The target is a DUF3426 domain-containing protein from Streptomyces.

Target sequence: MSRTRKGPGRRARAAGVVTAAVLALTAGCAEEDVPPDAASAAEEVKEELREIRDGIVATGDVDVRGTEIDDEGRAVAELAVANSGDETDSYAIQVNFHDGNGDLADVVLVTVSSVAPGDTVRATARSHLDLPERTTAEAVMAVRH

Starting antibody Fv, with VH and VL each numbered sequentially: VH: QVQLQESGPGLVKPSETLSLTCTVSGFIVGDHEWHWVRQAPGKGLEWLGVIGEDGSTDYNTPFTSRLTISVDTSKNQFSLKLSSVTAADTAVYYCAREYLSALAHWGQGTLVTVSS VL: EIVLTQSPDFQSVTPKEKVTITCRASQSVGDYLHWYQQKPDQSPKLLIKHASTLESGIPSRFSGSGSGTDFTLTINSLEAEDAATYYCQQSYKDPSTFGQGTKLEIK

Co-folded model of the target and the binder:
């Protein structure tokens, strides 16, 4: 990956957890914007990452410190994002959730705005689906821009 | 049924190492993030550091050279070692479990006095 | 390091009154701001997580609000057992920090 440290421009990004439509567990059909499975969710997130202009691959800047199940049954991954660059950058992060059997269960995009050089900040990734207590998470790709 | 209990010597001599253990019940220590926080007598709370599920640690700046936090999964415990202590390290020490970024469960606290 | 400044440091309050405690962060912490209660000789107890989410088992007279740099903890009808010291904590930027504390006493 080659990017000048004084890149031409930046896109505005929202900080924090990416909120996605919840898959309905009763009526069968998910909403139009909910992927039908984890592989579809992964492809959507990869497509969002490809559209980032002037991005630098920065997966090494992201650490998953832990995963919890919240009061609504969703998996929440706690991320530490440490900007290793020399400019204030925003991050877009693909987080994969794996169930207790190790199968890919969900994929989400997390954005974090305006992380200063040398800072470490927290971000959270929240699953679209209710997931079991043994769910684990991995930050498989990150782009700073 | 969650319980965290700090244990260790209540009196430590200056220049020695303060060593505390937090024994955890109701949670598997390897599945969560764990913090140490201290409070000098009559003072506020001071965050010391955290250890994540992956064993990664982060320490408050004044302590980076003398603080170690570690996990023993076989005993379901995590621990703190603070080297080269002085009287300024006299405090009540708390272990805590992180839940959704907040410190949701706390131990009872143990007073450690640094004195000759 | 993010400095959290609470106000007031101390307040003497009559039961059933509304109490407001503020916490100001030296830079934005989003909603990564949590509130704790500590009674004498006890461990801190989580009251509010993420600025406004009431922790399970905490009475509904407690509430929190704010985002970014300015946060408020409210006790809508103070009870005698609410006499304690209250702390805010940010968990957004390393190292995590606490406010200096606000002590409430009963008149």
């Amino acid at each position: 990956m080659s990017r000048t440290r004084k890149g031409p421009g930046r896109r505005a990004r929202a900080a924090g957890v990416v909120t996605a439509a919840v898959l309905a567990l009763t009526a069968g059909c998910a909403e139009e914007d909910v992927p039908p499975d984890a592989a579809s969710a992964a492809e959507e997130v990869k497509e969002e990452l490809r559209e980032i202009r002037d991005g630098i691959v920065a997966t090494g800047d992201v650490d998953v410190r832990g995963t919890e199940i919240d009061d609504e049954g969703r998996a929440v991954a706690e991320l530490a994002v440490a900007n290793s660059g020399d400019e204030t950058d925003s991050y877009a992060i693909q987080v994969n959730f794996h169930d207790g059997n190790g199968d890919l269960a969900d994929v989400v995009l997390v954005t974090v705005s305006s992380v200063a050089p040398g800072d470490t900040v927290r971000a959270t990734a929240r699953s679209h689906l209710d997931l079991p207590e043994r769910t684990t998470a991995e930050a498989v790709m990150a782009v700073r821009h | 049924q969650v319980q965290l209990q700090e244990s260790g010597p209540g009196l430590v001599k200056p220049s020695e190492t303060l060593s505390l253990t937090c024994t955890v019940s109701g949670f598997i220590v390897g599945d969560h993030e764990w913090h140490w926080v201290r409070q000098a007598p009559g003072k506020g709370l001071e965050w010391l550091g955290v250890i994540g599920e992956d064993g990664s640690t982060d320490y408050n700046t004044p302590f980076t050279s003398r603080l170690t936090i570690s996990v023993d999964t076989s005993k379901n415990q995590f621990s703190l070692k603070l080297s080269s202590v002085t009287a300024a390290d006299t405090a009540v020490y708390y272990c805590a479990r992180e839940y959704l970024s907040a410190l949701a469960h706390w131990g009872q606290g143990t007073l450690v006095t640094v004195s000759s | 390091e993010i400095v959290l400044t609470q106000s007031p440091d101390f307040q003497s309050v009559t039961p059933k009154e509304k109490v407001t405690i503020t916490c100001r962060a030296s830079q934005s912490v989003g909603d990564y701001l949590h509130w704790y209660q500590q009674k004498p000789d006890q461990s801190p107890k989580l009251l509010i997580k993420h600025a406004s989410t009431l922790e399970s088992g905490i009475p509904s007279r407690f509430s929190g609000s704010g985002s970014g740099t300015d946060f408020t903890l409210t006790i809508n009808s103070l009870e005698a057992e609410d006499a304690a010291t209250y702390y805010c904590q940010q968990s957004y930027k390393d190292p995590s920090t606490f406010g200096q504390g606000t002590k409430l006493e009963i008149k």

Every structure and binding effect described here comes from computation, and none from experiment.

## Round 1: VH Ser101

What should we expect from VH p.Ser101Arg? Binding is likely much impaired relative to the reference, our best design so far and for now the starting one. Ser101, in CDR-H3, only grazes target Glu78 and Arg122. The variant cannot be placed reliably on the target, perhaps because a long, positive side chain crowds and repels that arginine.

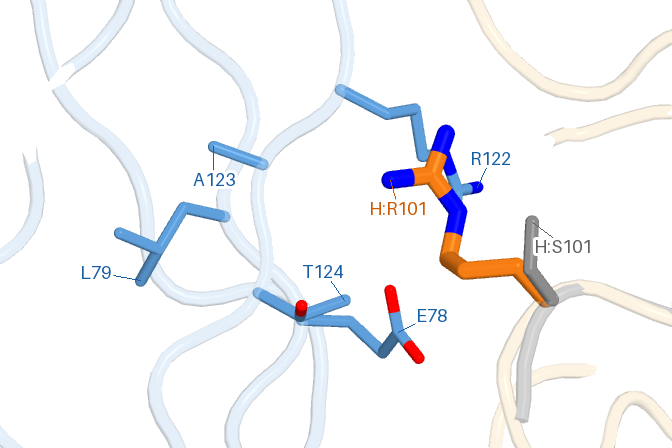
VH p.Ser101Arg overlaid on the reference pose, with the old side chain gray, the new one orange and target residues, including Glu78 and Arg122, blue. Dashes in these pictures mark polar contacts in a single prediction; only those that persist from model to model count as bonds in the text.

## Round 2: VH Glu33 and Leu100

Gain, loss or no change from VH p.Glu33Arg + p.Leu100Ile? A predicted loss. Glu33, in CDR-H1, lies against target Arg65 and Gly66, hydrogen-bonds to the Gly66 backbone and forms a salt bridge with Arg122. Its replacement puts positive charge beside both target arginines. In CDR-H3, Ile100 keeps leucine's contacts with target Asp70 and Val76 and adds Glu68. Charge reversal is the likelier culprit, though neither mutation is tested alone.

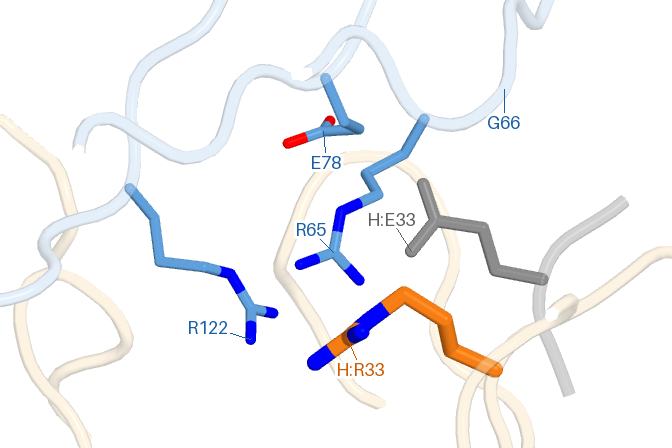
VH p.Glu33Arg with target Arg65, Gly66, Glu78 and Arg122.

## Round 3: VH Glu53 and Ser101

After VH p.Glu53His + p.Ser101His, does the antibody bind more or less avidly? Far less avidly, the prediction says. Glu53, in CDR-H2, rests on target Arg65 and Gly66 and hydrogen-bonds to the backbone at Arg65 and Thr67. No dependable pose emerges for the variant. Bulk at VH position 101 may again be the trouble, but we cannot separate the two histidines.

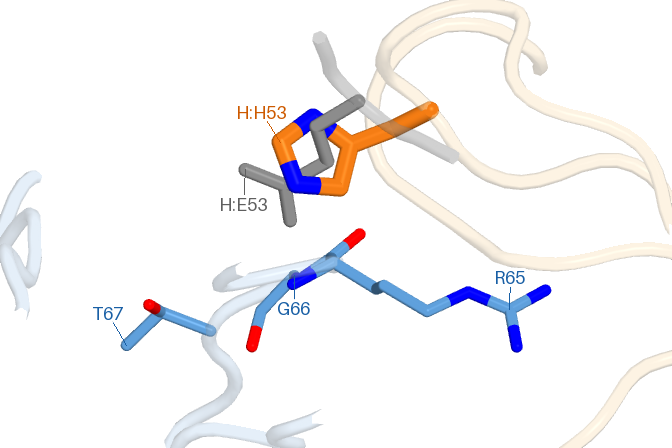
VH p.Glu53His with target Arg65, Gly66 and Thr67.

## Round 4: VL Tyr32 and Lys93

Quick question: does VL p.Tyr32Asp + p.Lys93Ile improve binding? No, it is predicted to be far worse. Tyr32, in CDR-L1, leans on target Arg122 and hydrogen-bonds to the Thr124 backbone. Lys93, in CDR-L3, contacts target Val121 and forms a salt bridge with Asp119. The pair removes both an aromatic surface and a complementary charge, and the resulting pose is too uncertain to tell us which matters.

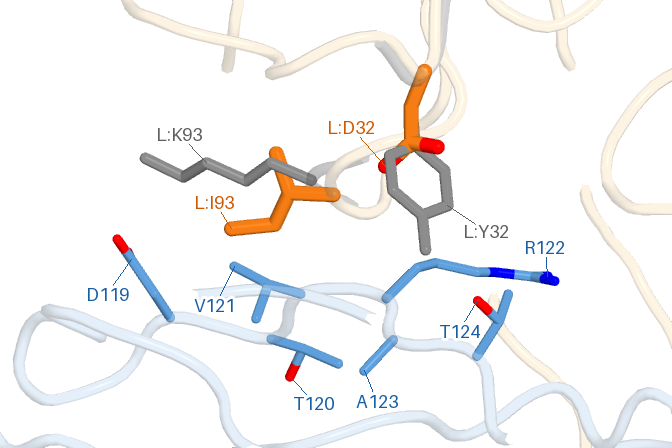
VL p.Tyr32Asp + p.Lys93Ile overlaid on the reference pose, beside target Asp119 through Thr124.

## Round 5: VH Ser101

How should VH p.Ser101Gly compare with the reference? Binding is likely impaired. Glycine still brushes target Arg122 but no longer Glu78. The antibody shifts, costing VH His32 its hydrogen bond to target Glu68 and VH Glu33 its packing against target Arg65 and Gly66. New contacts between VL Tyr32 and target Ala123 apparently do not compensate. Serine may be small enough to fit while keeping the loop steadier than glycine does.

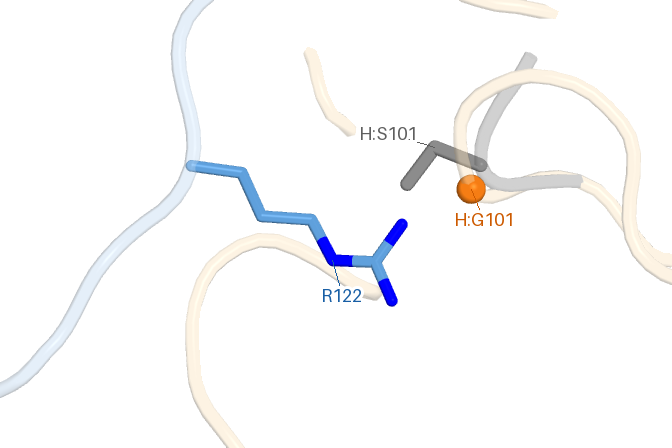
VH p.Ser101Gly near target Arg122, with the reference overlaid on the new pose.

## Round 6: VH Asp31

Is VH p.Asp31Tyr a gain, a loss or neither? A large computed loss. Asp31, in CDR-H1, makes only glancing contact with target Thr67 and Glu68, and the tyrosine variant has no trustworthy pose. Such light contacts do not explain so large an effect.

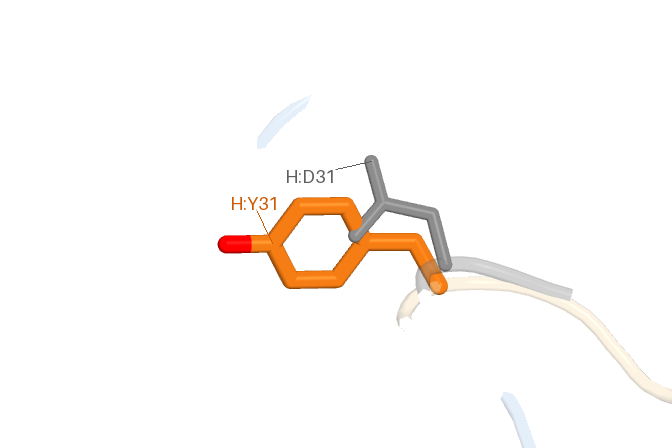
VH p.Asp31Tyr overlaid on the reference pose, with no target residue near enough to draw.

## Round 7: VH Val50 and VL Lys93

Does VH p.Val50Leu + VL p.Lys93Asn leave the antibody binding more or less avidly? Much less avidly, as modelled. Val50, in CDR-H2, just reaches target Arg65, and leucine may need more room. Asparagine cannot reproduce the salt bridge from VL Lys93 to target Asp119. With two mutations and no reliable pose, the cause stays open.

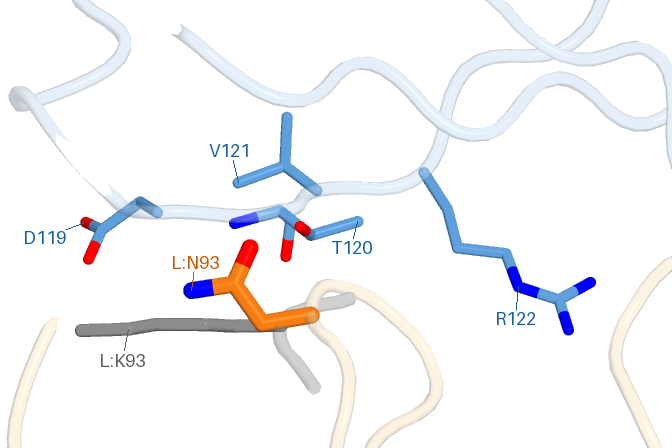
VL p.Lys93Asn overlaid on the reference pose, beside target Asp119 through Arg122.

## Round 8: VH Arg97

Does VH p.Arg97Ser make the antibody bind better? No, it is expected to bind worse. Arg97, at the base of CDR-H3, forms a salt bridge with target Glu68, whereas the short serine makes no lasting contact. VH Tyr99 picks up a hydrogen bond to the backbone of target Asp71, but the lost charge pair seems to count for more.

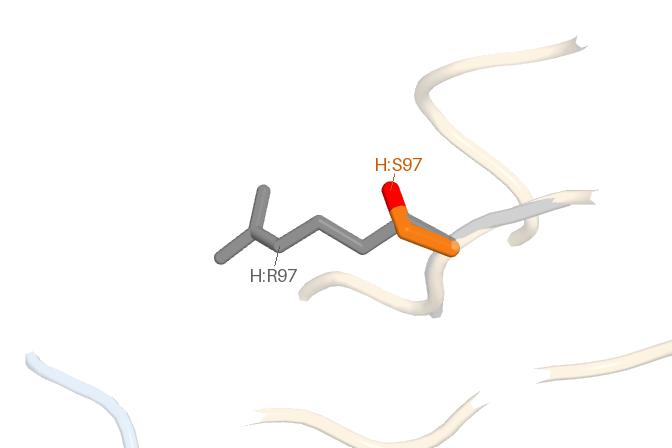
VH p.Arg97Ser, with the reference overlaid on the new pose and no target residue in drawing range.

## Round 9: VL Asp94

What is the expected outcome of VL p.Asp94Gln? Binding is likely improved, and this variant becomes the reference. In CDR-L3, both residues lie against target Thr120 and share a backbone hydrogen bond with it. Glutamine gives up aspartate's salt bridge to target Arg65, and VH Glu33 slips off target Gly66. These losses do not explain the improvement, but they do suggest that some salt bridges are dispensable.

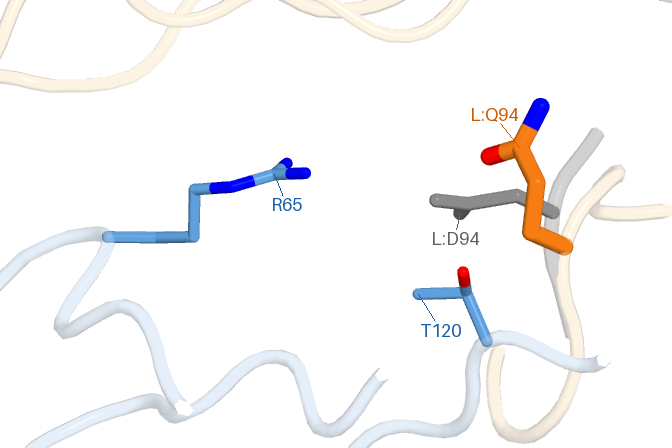
VL p.Asp94Gln with target Arg65 and Thr120.

## Round 10: VH Glu53

Gain, loss or no change from VH p.Glu53Val? A predicted gain, which we carry forward. Valine keeps the backbone hydrogen bond with target Arg65 and the packing against Arg65 and Gly66. It loses the bond to target Thr67 but removes a negative charge near target Glu68, plausibly easing repulsion. As the pose adjusts, VH Ser101 gains a hydrogen bond to target Arg122, while VH Ser56 and VL Tyr32 lose theirs to target Asp63 and Thr124.

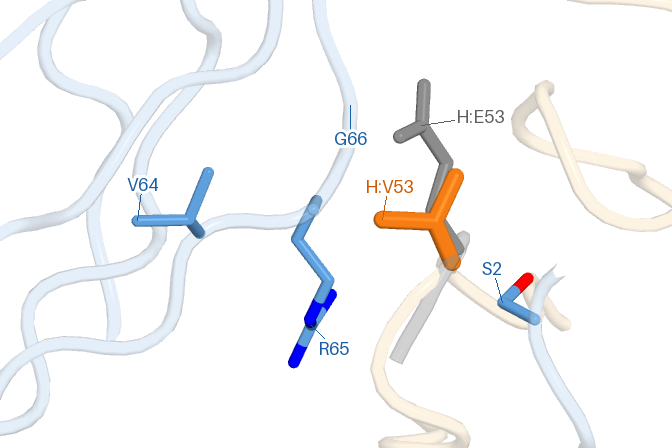
VH p.Glu53Val near target Val64, Arg65 and Gly66, with the earlier design overlaid on the new pose.

## Round 11: VH Val53

After VH p.Val53Tyr, is binding more or less avid? Less avid, by prediction, so valine stays. Tyrosine retains valine's contacts, reaches target Val64 and hydrogen-bonds to Thr67. Yet the antibody moves, and VH Ser56 and Ser101 lose their packing against target Arg65 and Arg122, respectively. The larger ring may win local contacts at the expense of the overall fit.

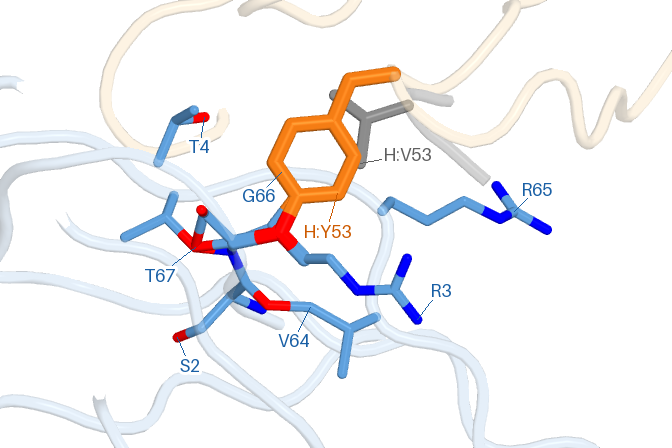
VH p.Val53Tyr with target residues including Val64 through Thr67.

## Round 12: VH Thr57

Quickly, does VH p.Thr57Pro help? No, computed binding stays about the same, and the reference stands. Either residue at this CDR-H2 position only skims target Arg65. Hydrogen bonds rearrange elsewhere, with VH Ser101 trading target Arg122 for Glu78, and the exchanges appear to balance.

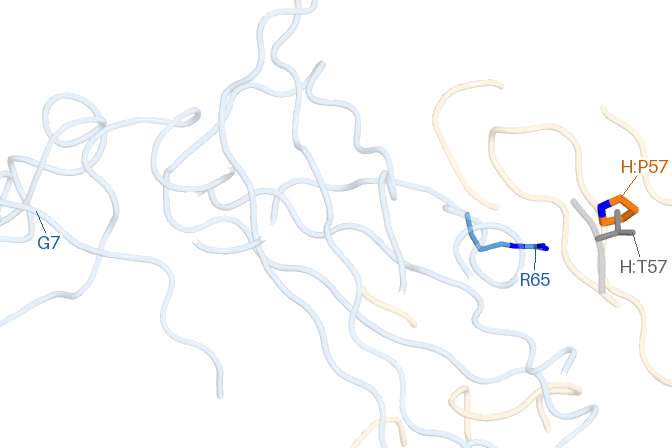
VH p.Thr57Pro with target Gly7 and Arg65.

## Round 13: VH Asp54

Where should VH p.Asp54Glu leave binding? Likely comparable to the reference, which we keep. Asp54, in CDR-H2, sits near the similarly charged target Asp63, while glutamate makes no consistent contact. VH Ser56 regains its hydrogen bond to that aspartate, but VH Ser101 loses its bond to target Arg122. Merely moving the acid seems to achieve little.

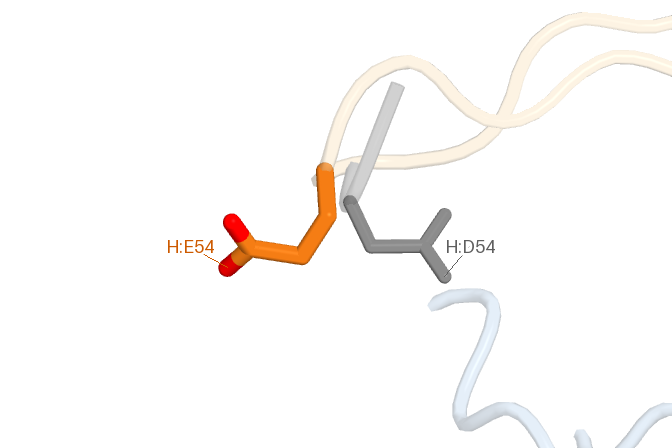
VH p.Asp54Glu, with the reference overlaid on the new pose and no target residue close enough to show.

## Round 14: VH Asp54 and Glu98

Do we gain, lose or break even with VH p.Asp54Ser + p.Glu98Asp? We gain in predicted binding, and both mutations enter the reference. Ser54 replaces a like-charge encounter with a hydrogen bond to target Asp63. In CDR-H3, the shorter Asp98 keeps glutamate's salt bridge to target Arg122 without its close approach to target Glu78. Each change plausibly relieves repulsion, though neither can be credited alone.

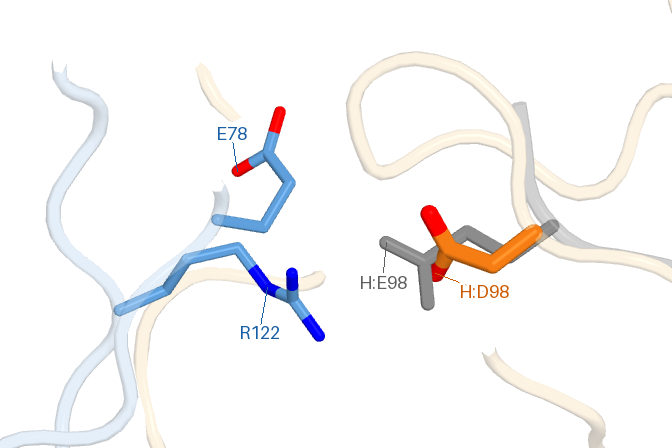
VH p.Glu98Asp with target Glu78 and Arg122.

## Round 15: VL Lys93

After VL p.Lys93Ile, does the antibody bind more or less avidly? Apparently neither: modelled binding looks unchanged, and lysine stays. Isoleucine drops the salt bridge to target Asp119 and only lightly touches Thr120 and Val121. That tolerance points toward VL p.Tyr32Asp as the main problem in round 4, although the surrounding design has since changed.

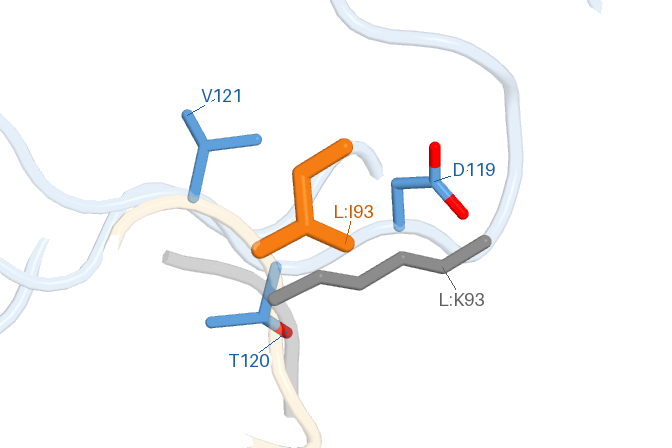
VL p.Lys93Ile with target Asp119, Thr120 and Val121.

## What does this target want?

The best design combines VH p.Glu53Val + p.Asp54Ser + p.Glu98Asp with VL p.Asp94Gln. Its interface is confidently modelled, and it is predicted to bind far better than the start.

Its sequence: VH: QVQLQESGPGLVKPSETLSLTCTVSGFIVGDHEWHWVRQAPGKGLEWLGVIGVSGSTDYNTPFTSRLTISVDTSKNQFSLKLSSVTAADTAVYYCARDYLSALAHWGQGTLVTVSS VL: EIVLTQSPDFQSVTPKEKVTITCRASQSVGDYLHWYQQKPDQSPKLLIKHASTLESGIPSRFSGSGSGTDFTLTINSLEAEDAATYYCQQSYKQPSTFGQGTKLEIK

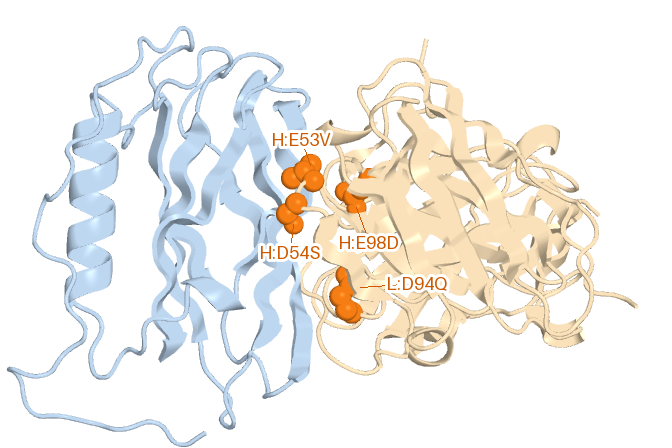
The whole final complex, with the target pale blue, the antibody pale orange and the mutated side chains as orange spheres.

The predictions favor matching charges at key positions: acidic VH Glu33 and Asp98 for target Arg122, and basic VH Arg97 for target Glu68. They also favor keeping the aromatic VL Tyr32 against target Arg122. VH Tyr99 and Leu100 supply packing around target Glu68, Asp70 and Val76, while VL Tyr92 and Gln94 pair with the target backbone at Arg122 and Thr120.

Elsewhere, the predictions prefer neutral side chains: a compact valine at VH 53, small hydrogen-bonding serines at VH 54 and 101, and glutamine at VL 94. They argue against acids facing target Asp63, Glu68 or Glu78, positive charge beside target Arg122, tyrosine at VH 31 or 53, and either bulk or glycine at VH 101.